Q: How does the starting design, a 76-residue minibinder, sit on its target, a cyanobacterial redox protein that regulates disulfide bond formation?

Target: MTHLLFQFRLHSRHGVAGDSLSVDVRNGAQEPWQPLEPSLRTPGFRLYLLSLLLCQHHYLVANAAERHLPLAAVDGILSVTASADWMIEAVDGSFQVRLEAADGAPTPELDEPSRAFLERRMKVCPVSRNLPGTVTKSIVVQAAG

Starting design: NSNSSFSFSKLLKELKTIDPDEFPDSDEAYLKIAALILITILAKGGKLSEEEEIQLDDVMDEAEDLLEEIERRRRQ

Backbone model:
Amino acid sequence: MTHLLFQFRLHSRHGVAGDSLSVDVRNGAQEPWQPLEPSLRTPGFRLYLLSLLLCQHHYLVANAAERHLPLAAVDGILSVTASADWMIEAVDGSFQVRLEAADGAPTPELDEPSRAFLERRMKVCPVSRNLPGTVTKSIVVQAAG
Amino acid sequence: NSNSSFSFSKLLKELKTIDPDEFPDSDEAYLKIAALILITILAKGGKLSEEEEIQLDDVMDEAEDLLEEIERRRRQ
């Protein structure tokens, strides 16, 4: 039983210095990361998986803002397992977030209710919500060390 | 430099230079262009500056020209 593994690595920064976002990709845990430069020649399946990552990230950022969490950085990895026939079987997201209070206020902790809220909301982002019911989904959000 | 991977200016340059014969038909080209636009908007958090809106308009115009050229070549 052959499985295909696609991994995407996301780095985003938020705050007064401006926002930034970059993505790297690899086709296996032992392969080096390569910058993802989407283009007209990028395979459609890769663009589809990229949209899944970006939708989950958008929901992380938007819902953190809704809960007034001062999100400064996200470092995430999306792992997608597919069958040899390119059918998605599992989608696993792992996101490390850094909070940073503005104007000298104390930095809030990412408490368990907030963490669980973010994970639940990200799992139901529009792209994730429309994955087939047979796809196993997992999202973990943790405070960065 | 990392954010340059998600830009309408890069997509615009590609649209101006790509060989229309790389696409089997205009439907495939259309879907690819639409996907890249969506991905770029998502990467920007769903918000476009005035400059980026102008760039998107230019992308749409170039895309239309490319799609027309693909169709013209298929008729020959």

A: All structures and outcomes here are computed, and none has been checked by experiment. Binder Glu14, Leu15, Ile18, Phe23, Lys32 and Leu36 surround Leu40 in a target loop, while binder Glu22 pairs with neighboring Arg41. The binder's second helix lays Leu36, Ile39 and Leu42 along a target helix bearing Leu47, Leu50 and Leu54. Binder Phe6, in the N-terminal loop, reaches target strand residues Leu21 and Val23.

Q: What happens with L15F/A35L/L36Q/I39E?

A: Binder Leu15 touches target Leu40, Ala35 grazes Leu47, Leu36 spans Pro38 to Leu40 plus Leu47, and Ile39 meets Leu47 and Leu50. The variant is a far poorer predicted binder, with no reliable placement. Polar groups probably suit this greasy surface badly, though no mutation is isolated.

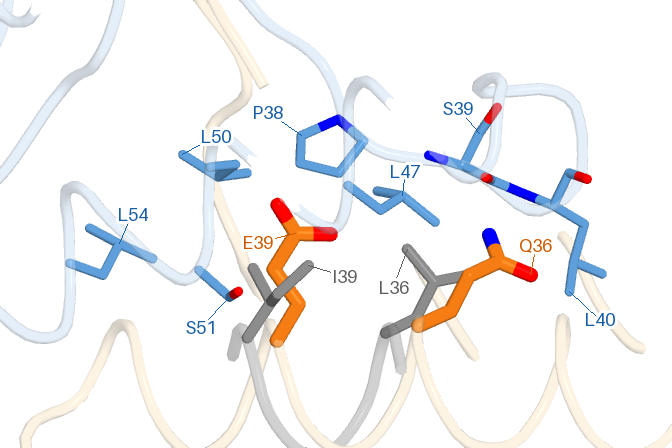
L36Q/I39E overlaid on the earlier pose near target Leu40, Leu47 and Leu50, with old side chains gray, new ones orange and target residues blue. Dashes in these pictures mark polar contacts in a single prediction; the text follows the consensus of the predictions, so the two can differ.

Q: And L11A/E14N, in the first helix?

A: Binder Leu11 brushes target Leu40; Glu14 contacts Ser39 and Leu40, hydrogen bonding to the latter's backbone. The calculation strongly disfavors this pair. Asn14 keeps that bond, but Ala11 loses contact and binder Leu36 leaves target Leu40 and Leu47, suggesting a loosened hydrophobic cluster.

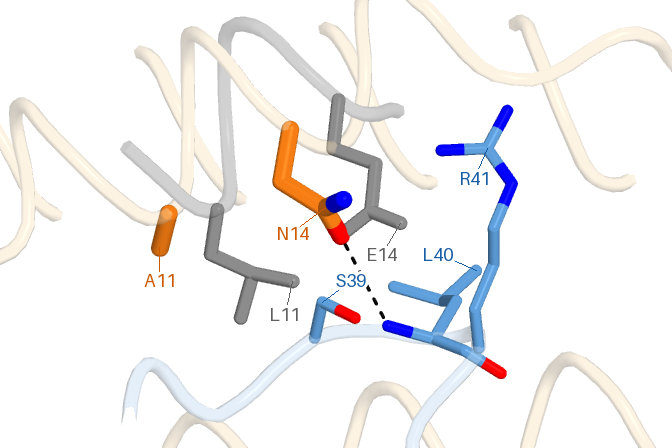
L11A/E14N beside target Ser39, Leu40 and Arg41.

Q: What about E14D/L36N/A43V?

A: Binder Glu14 and Leu36 hold the target loop, and Ala43 skims target Leu21 and Leu54. Expected binding is much weaker, and the pose is uncertain. Losing leucine's nonpolar bridge between the target's loop and helix is a plausible cause.

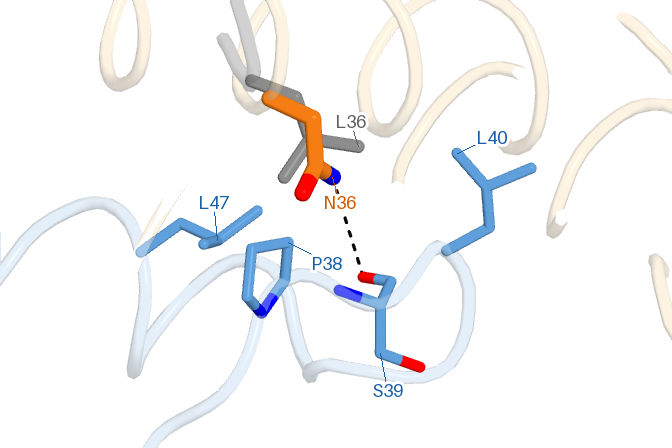
L36N near target Pro38, Ser39, Leu40 and Leu47.

Q: How does S2K/L15A/A43L fare?

A: Binder Ser2 has no stable partner, Leu15 rests on target Leu40, and Ala43 just reaches Leu21 and Leu54. This is a poorer predicted binder. Leu43 now presses against both, but binder Phe6 loses target Leu21, Val23 and Leu50. Ala15 only grazes Leu40, and Lys2 target Ser20. Leu43 may be crowding out Phe6.

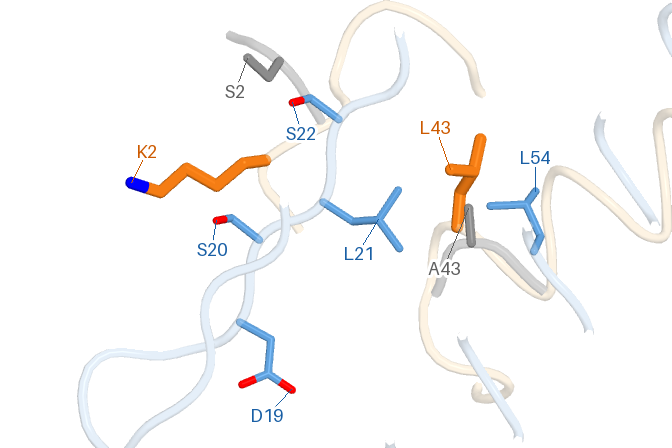
A43L and S2K with target Ser20, Leu21 and Leu54.

Q: And F23L/I33E?

A: Binder Phe23 leans on target Leu40, which Ile33 touches lightly. The variant is heavily disfavored by the calculation and has no dependable pose. A smaller side chain and a new charge could both spoil the pocket around Leu40.

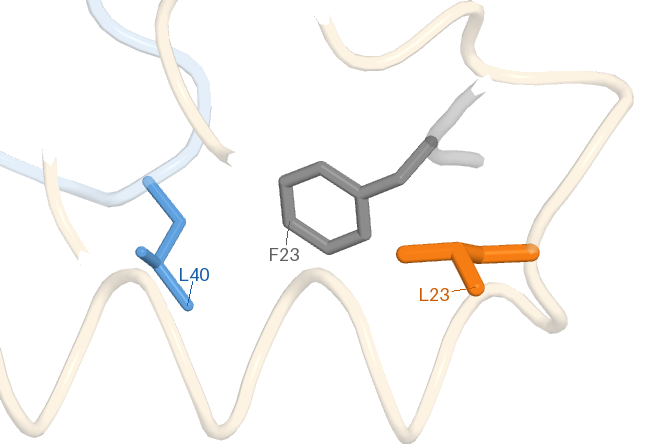
F23L superimposed on the earlier pose beside target Leu40.

Q: What does I39L/L67M do?

A: Binder Ile39 contacts target Leu47 and Leu50; Leu67, in the third helix, is off the interface. The result is a better predicted binder and becomes the incumbent, the design that further mutations build on. Leu39 meets target Leu47, Ser51 and Leu54, while Met67 stays clear. Binder Ala43 settles onto Leu54, and Asn1 and Ser5 hydrogen bond to the target backbone at Asp19 and Val23. Repacking along the target helix may be responsible.

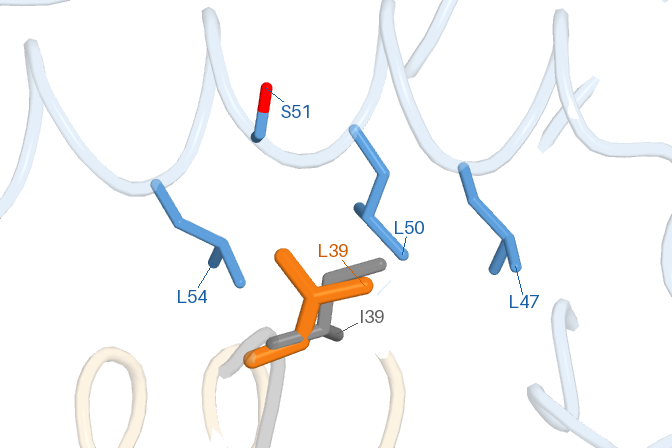
I39L against target Leu47, Leu50, Ser51 and Leu54.

Q: What of S2N/S5A/L38R/L39I?

A: Binder Ser2 and Leu38 lack steady contacts, Ser5 engages target Ser22 and Val23, and Leu39 covers Leu47, Ser51 and Leu54. The calculation favors this variant, making it the incumbent. The restored Ile39 adds Leu50 to that set, Ala5 skims target Leu36 to Pro38, and Asn2 and Arg38 remain unengaged. Binder Asn1 and Ala43 lose their recent gains. Broader helix coverage might help, but the starting design also has isoleucine here, so the other mutations probably matter.

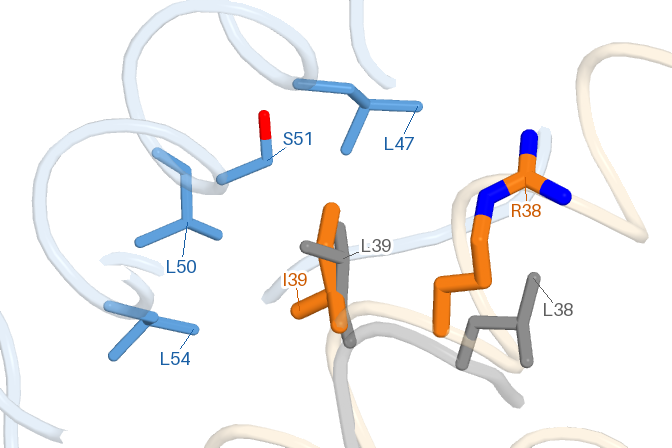
L39I and L38R with target Leu47, Leu50, Ser51 and Leu54.

Q: And K32I/L36K?

A: Both binder residues touch target Leu40 and Leu47, and Lys32 hydrogen bonds to the backbone of Leu40 and Thr42. A far weaker binder is expected, with no trustworthy pose. Isoleucine's side chain cannot make those bonds, and Lys36 probably puts charge against nonpolar surface.

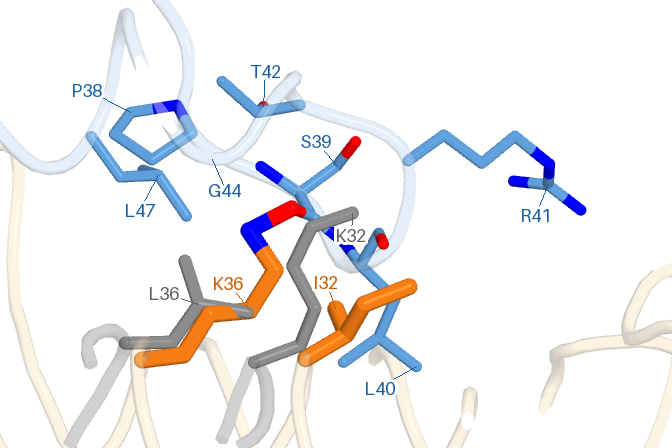
K32I/L36K near target Leu40, Thr42 and Leu47.

Q: How about L36F/L42F?

A: Binder Leu36 bridges the target's loop and helix, while Leu42 meets target Leu54 and His58. This is a much poorer predicted binder. Phe42 adds target Cys55 and Val127, but Phe36 loses Leu40 and Leu47, and binder Phe23 also leaves Leu40. The ring at 36 seems too bulky.

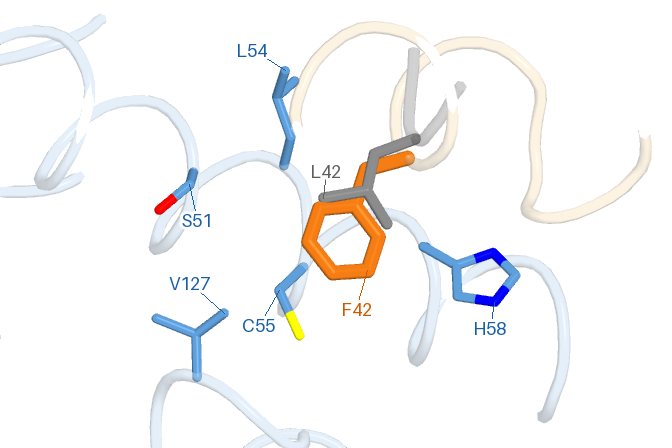
L42F among target Leu54, Cys55, His58 and Val127.

Q: What comes of E14D/L15I/E22Y?

A: Binder Glu14 and Leu15 flank target Leu40, and Glu22 forms a salt bridge with Arg41. The prediction is essentially unchanged, so the incumbent stays. Asp14 touches Leu40 without the backbone bond, Ile15 only brushes it, and Tyr22 lies against Arg41. Binder Lys10 trades a salt bridge with target Glu37 for a bond to Pro38's backbone. Gains may offset losses.

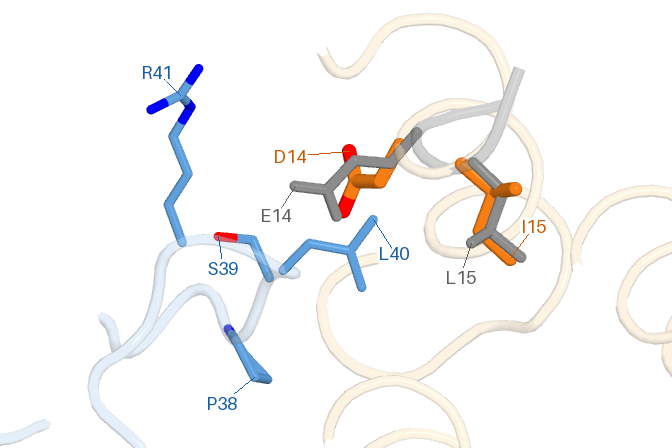
E14D and L15I beside target Pro38 through Arg41.

Q: And D27K/T40I/L66F?

A: Binder Asp27 and Thr40, in the second helix, and Leu66, in the third, make no lasting target contact. The variant is expected to be a stronger binder and takes over as incumbent. The new residues also stay off the target, although binder Ile18 gains contact with target Arg41. The contacts do not readily explain this result.

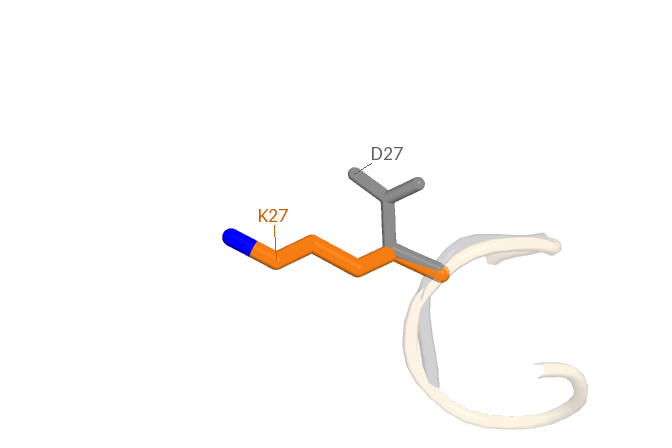
D27K, with no target residue close enough to draw.

Q: What happens with L11Y/E22Q?

A: In the incumbent, Leu11 sits against target Leu40 and Glu22 pairs with Arg41. The calculation disfavors the change by a wide margin. Tyr11 merely grazes target Pro38 and Ser39, and Gln22 hardly reaches Arg41. Since the Tyr22 variant tolerates losing the salt bridge, position 11 is the likelier cause.

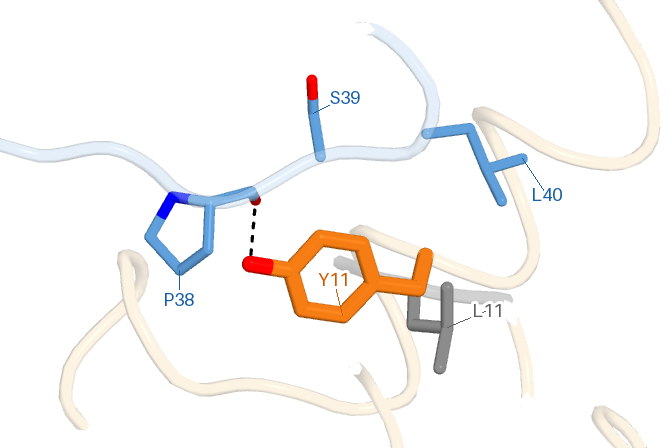
L11Y near target Pro38, Ser39 and Leu40.

Q: And I18E/K32Y?

A: Binder Ile18 contacts target Leu40 and Arg41, while Lys32 bonds to the Leu40 and Thr42 backbone. Predicted binding is far poorer. Glu18 takes over the Arg41 salt bridge from binder Glu22, and Tyr32 bonds to the target backbone at Thr42 and Gly44. These may not repay the lost bond to Leu40 and the added charge beside it.

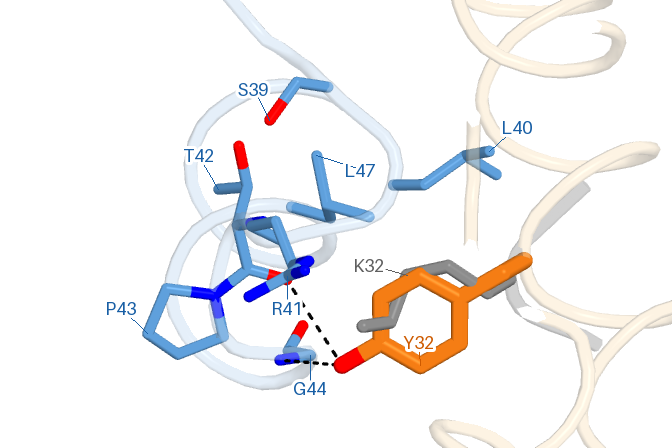
K32Y with target Leu40, Thr42, Gly44 and Leu47.

Q: How does E22D/L36I/I39K do?

A: Binder Glu22 pairs with target Arg41, Leu36 spans loop and helix, and Ile39 covers Leu47, Leu50, Ser51 and Leu54. The variant is expected to bind much more weakly and cannot be placed reliably. Burying lysine among leucines is a likely cost.

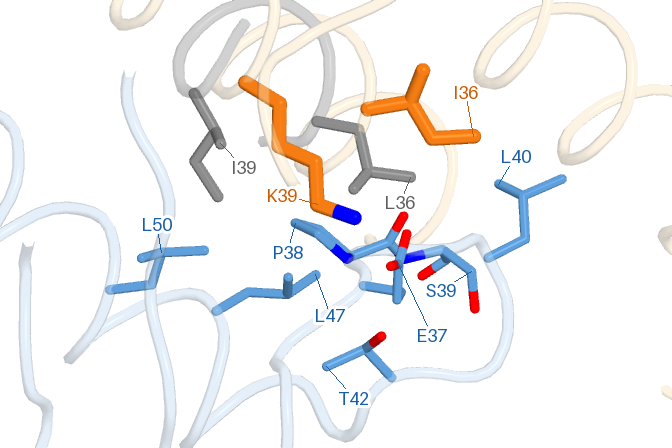
L36I/I39K overlaid on the earlier pose near target Leu40, Leu47 and Leu50.

Q: What about A5S/L11N/A35V?

A: Binder Ala5 touches target Glu37, Leu11 meets Leu40, and Ala35 skims Leu47. This set is sharply disfavored by the calculation. Ser5 keeps Glu37 and Val35 presses on Leu47, but Asn11 leaves Leu40 and binder Ile39 loses target Leu54. Leu11 again looks important, though it never changes alone.

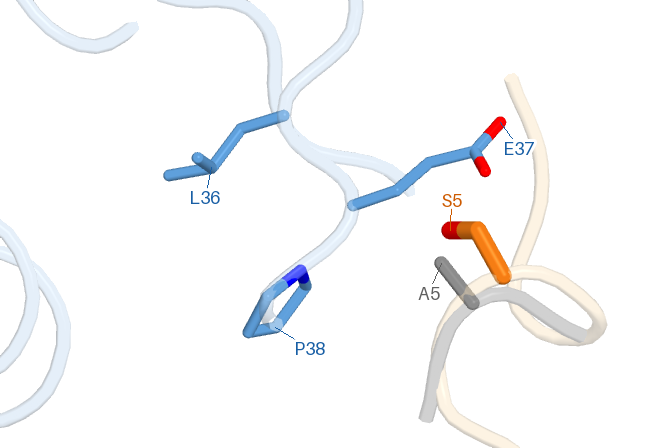
A5S beside target Leu36, Glu37 and Pro38.

Q: And F6L/K32A/L42A/R72E?

A: Binder Phe6 covers target Leu21, Val23 and Pro38, Lys32 grips the target loop, Leu42 meets Leu54 and Cys55, and Arg72 has no target partner. A far poorer predicted binder results, without a credible pose. Trimming three interface side chains probably removes too much packing and hydrogen bonding.

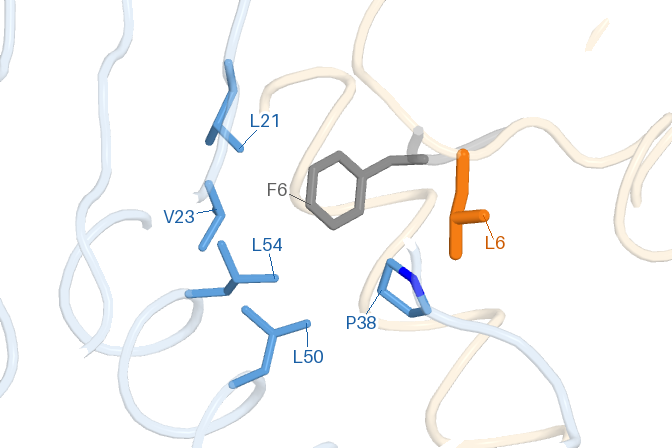
F6L near target Leu21, Val23 and Pro38.

Q: Which design comes out best overall?

A: The incumbent carrying S2N/S5A/D27K/L38R/T40I/L66F/L67M is a far better predicted binder than the start, with a confidently modelled interface.

Its sequence: NNNSAFSFSKLLKELKTIDPDEFPDSKEAYLKIAALIRIIILAKGGKLSEEEEIQLDDVMDEAEDFMEEIERRRRQ

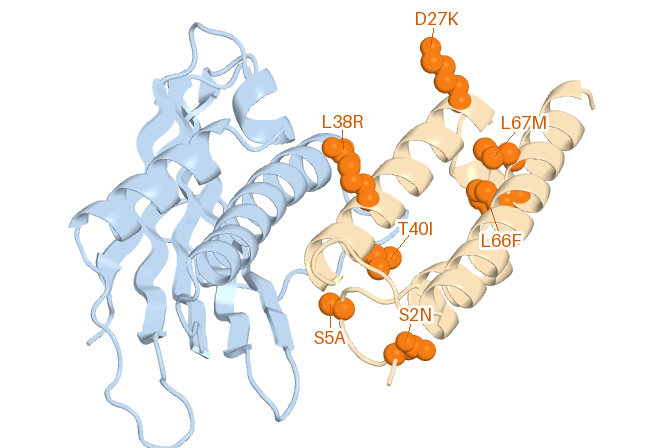
The final complex, with the target pale blue, the binder pale orange and side chains that differ from the start as orange spheres.

Q: What does this target want from a binder?

A: The predictions favor a hydrophobic pocket around target Leu40, built from binder Leu11, Leu15, Ile18, Phe23 and Leu36, with Lys32 and Glu14 hydrogen bonding to the target loop's backbone. They favor medium-sized aliphatic side chains at binder positions 36, 39 and 42 along the target helix, and keeping Phe6 against the strand. Binder Lys10 and Glu22 pair with target Glu37 and Arg41, though these salt bridges and the Glu14 bond appear replaceable.

Because mutations come in groups, individual roles remain inferences. Still, the calculation disfavors every variant that replaces binder Leu11, Lys32 or Leu36, or puts a charge at 39. The favored design keeps that core and changes mostly outside the interface.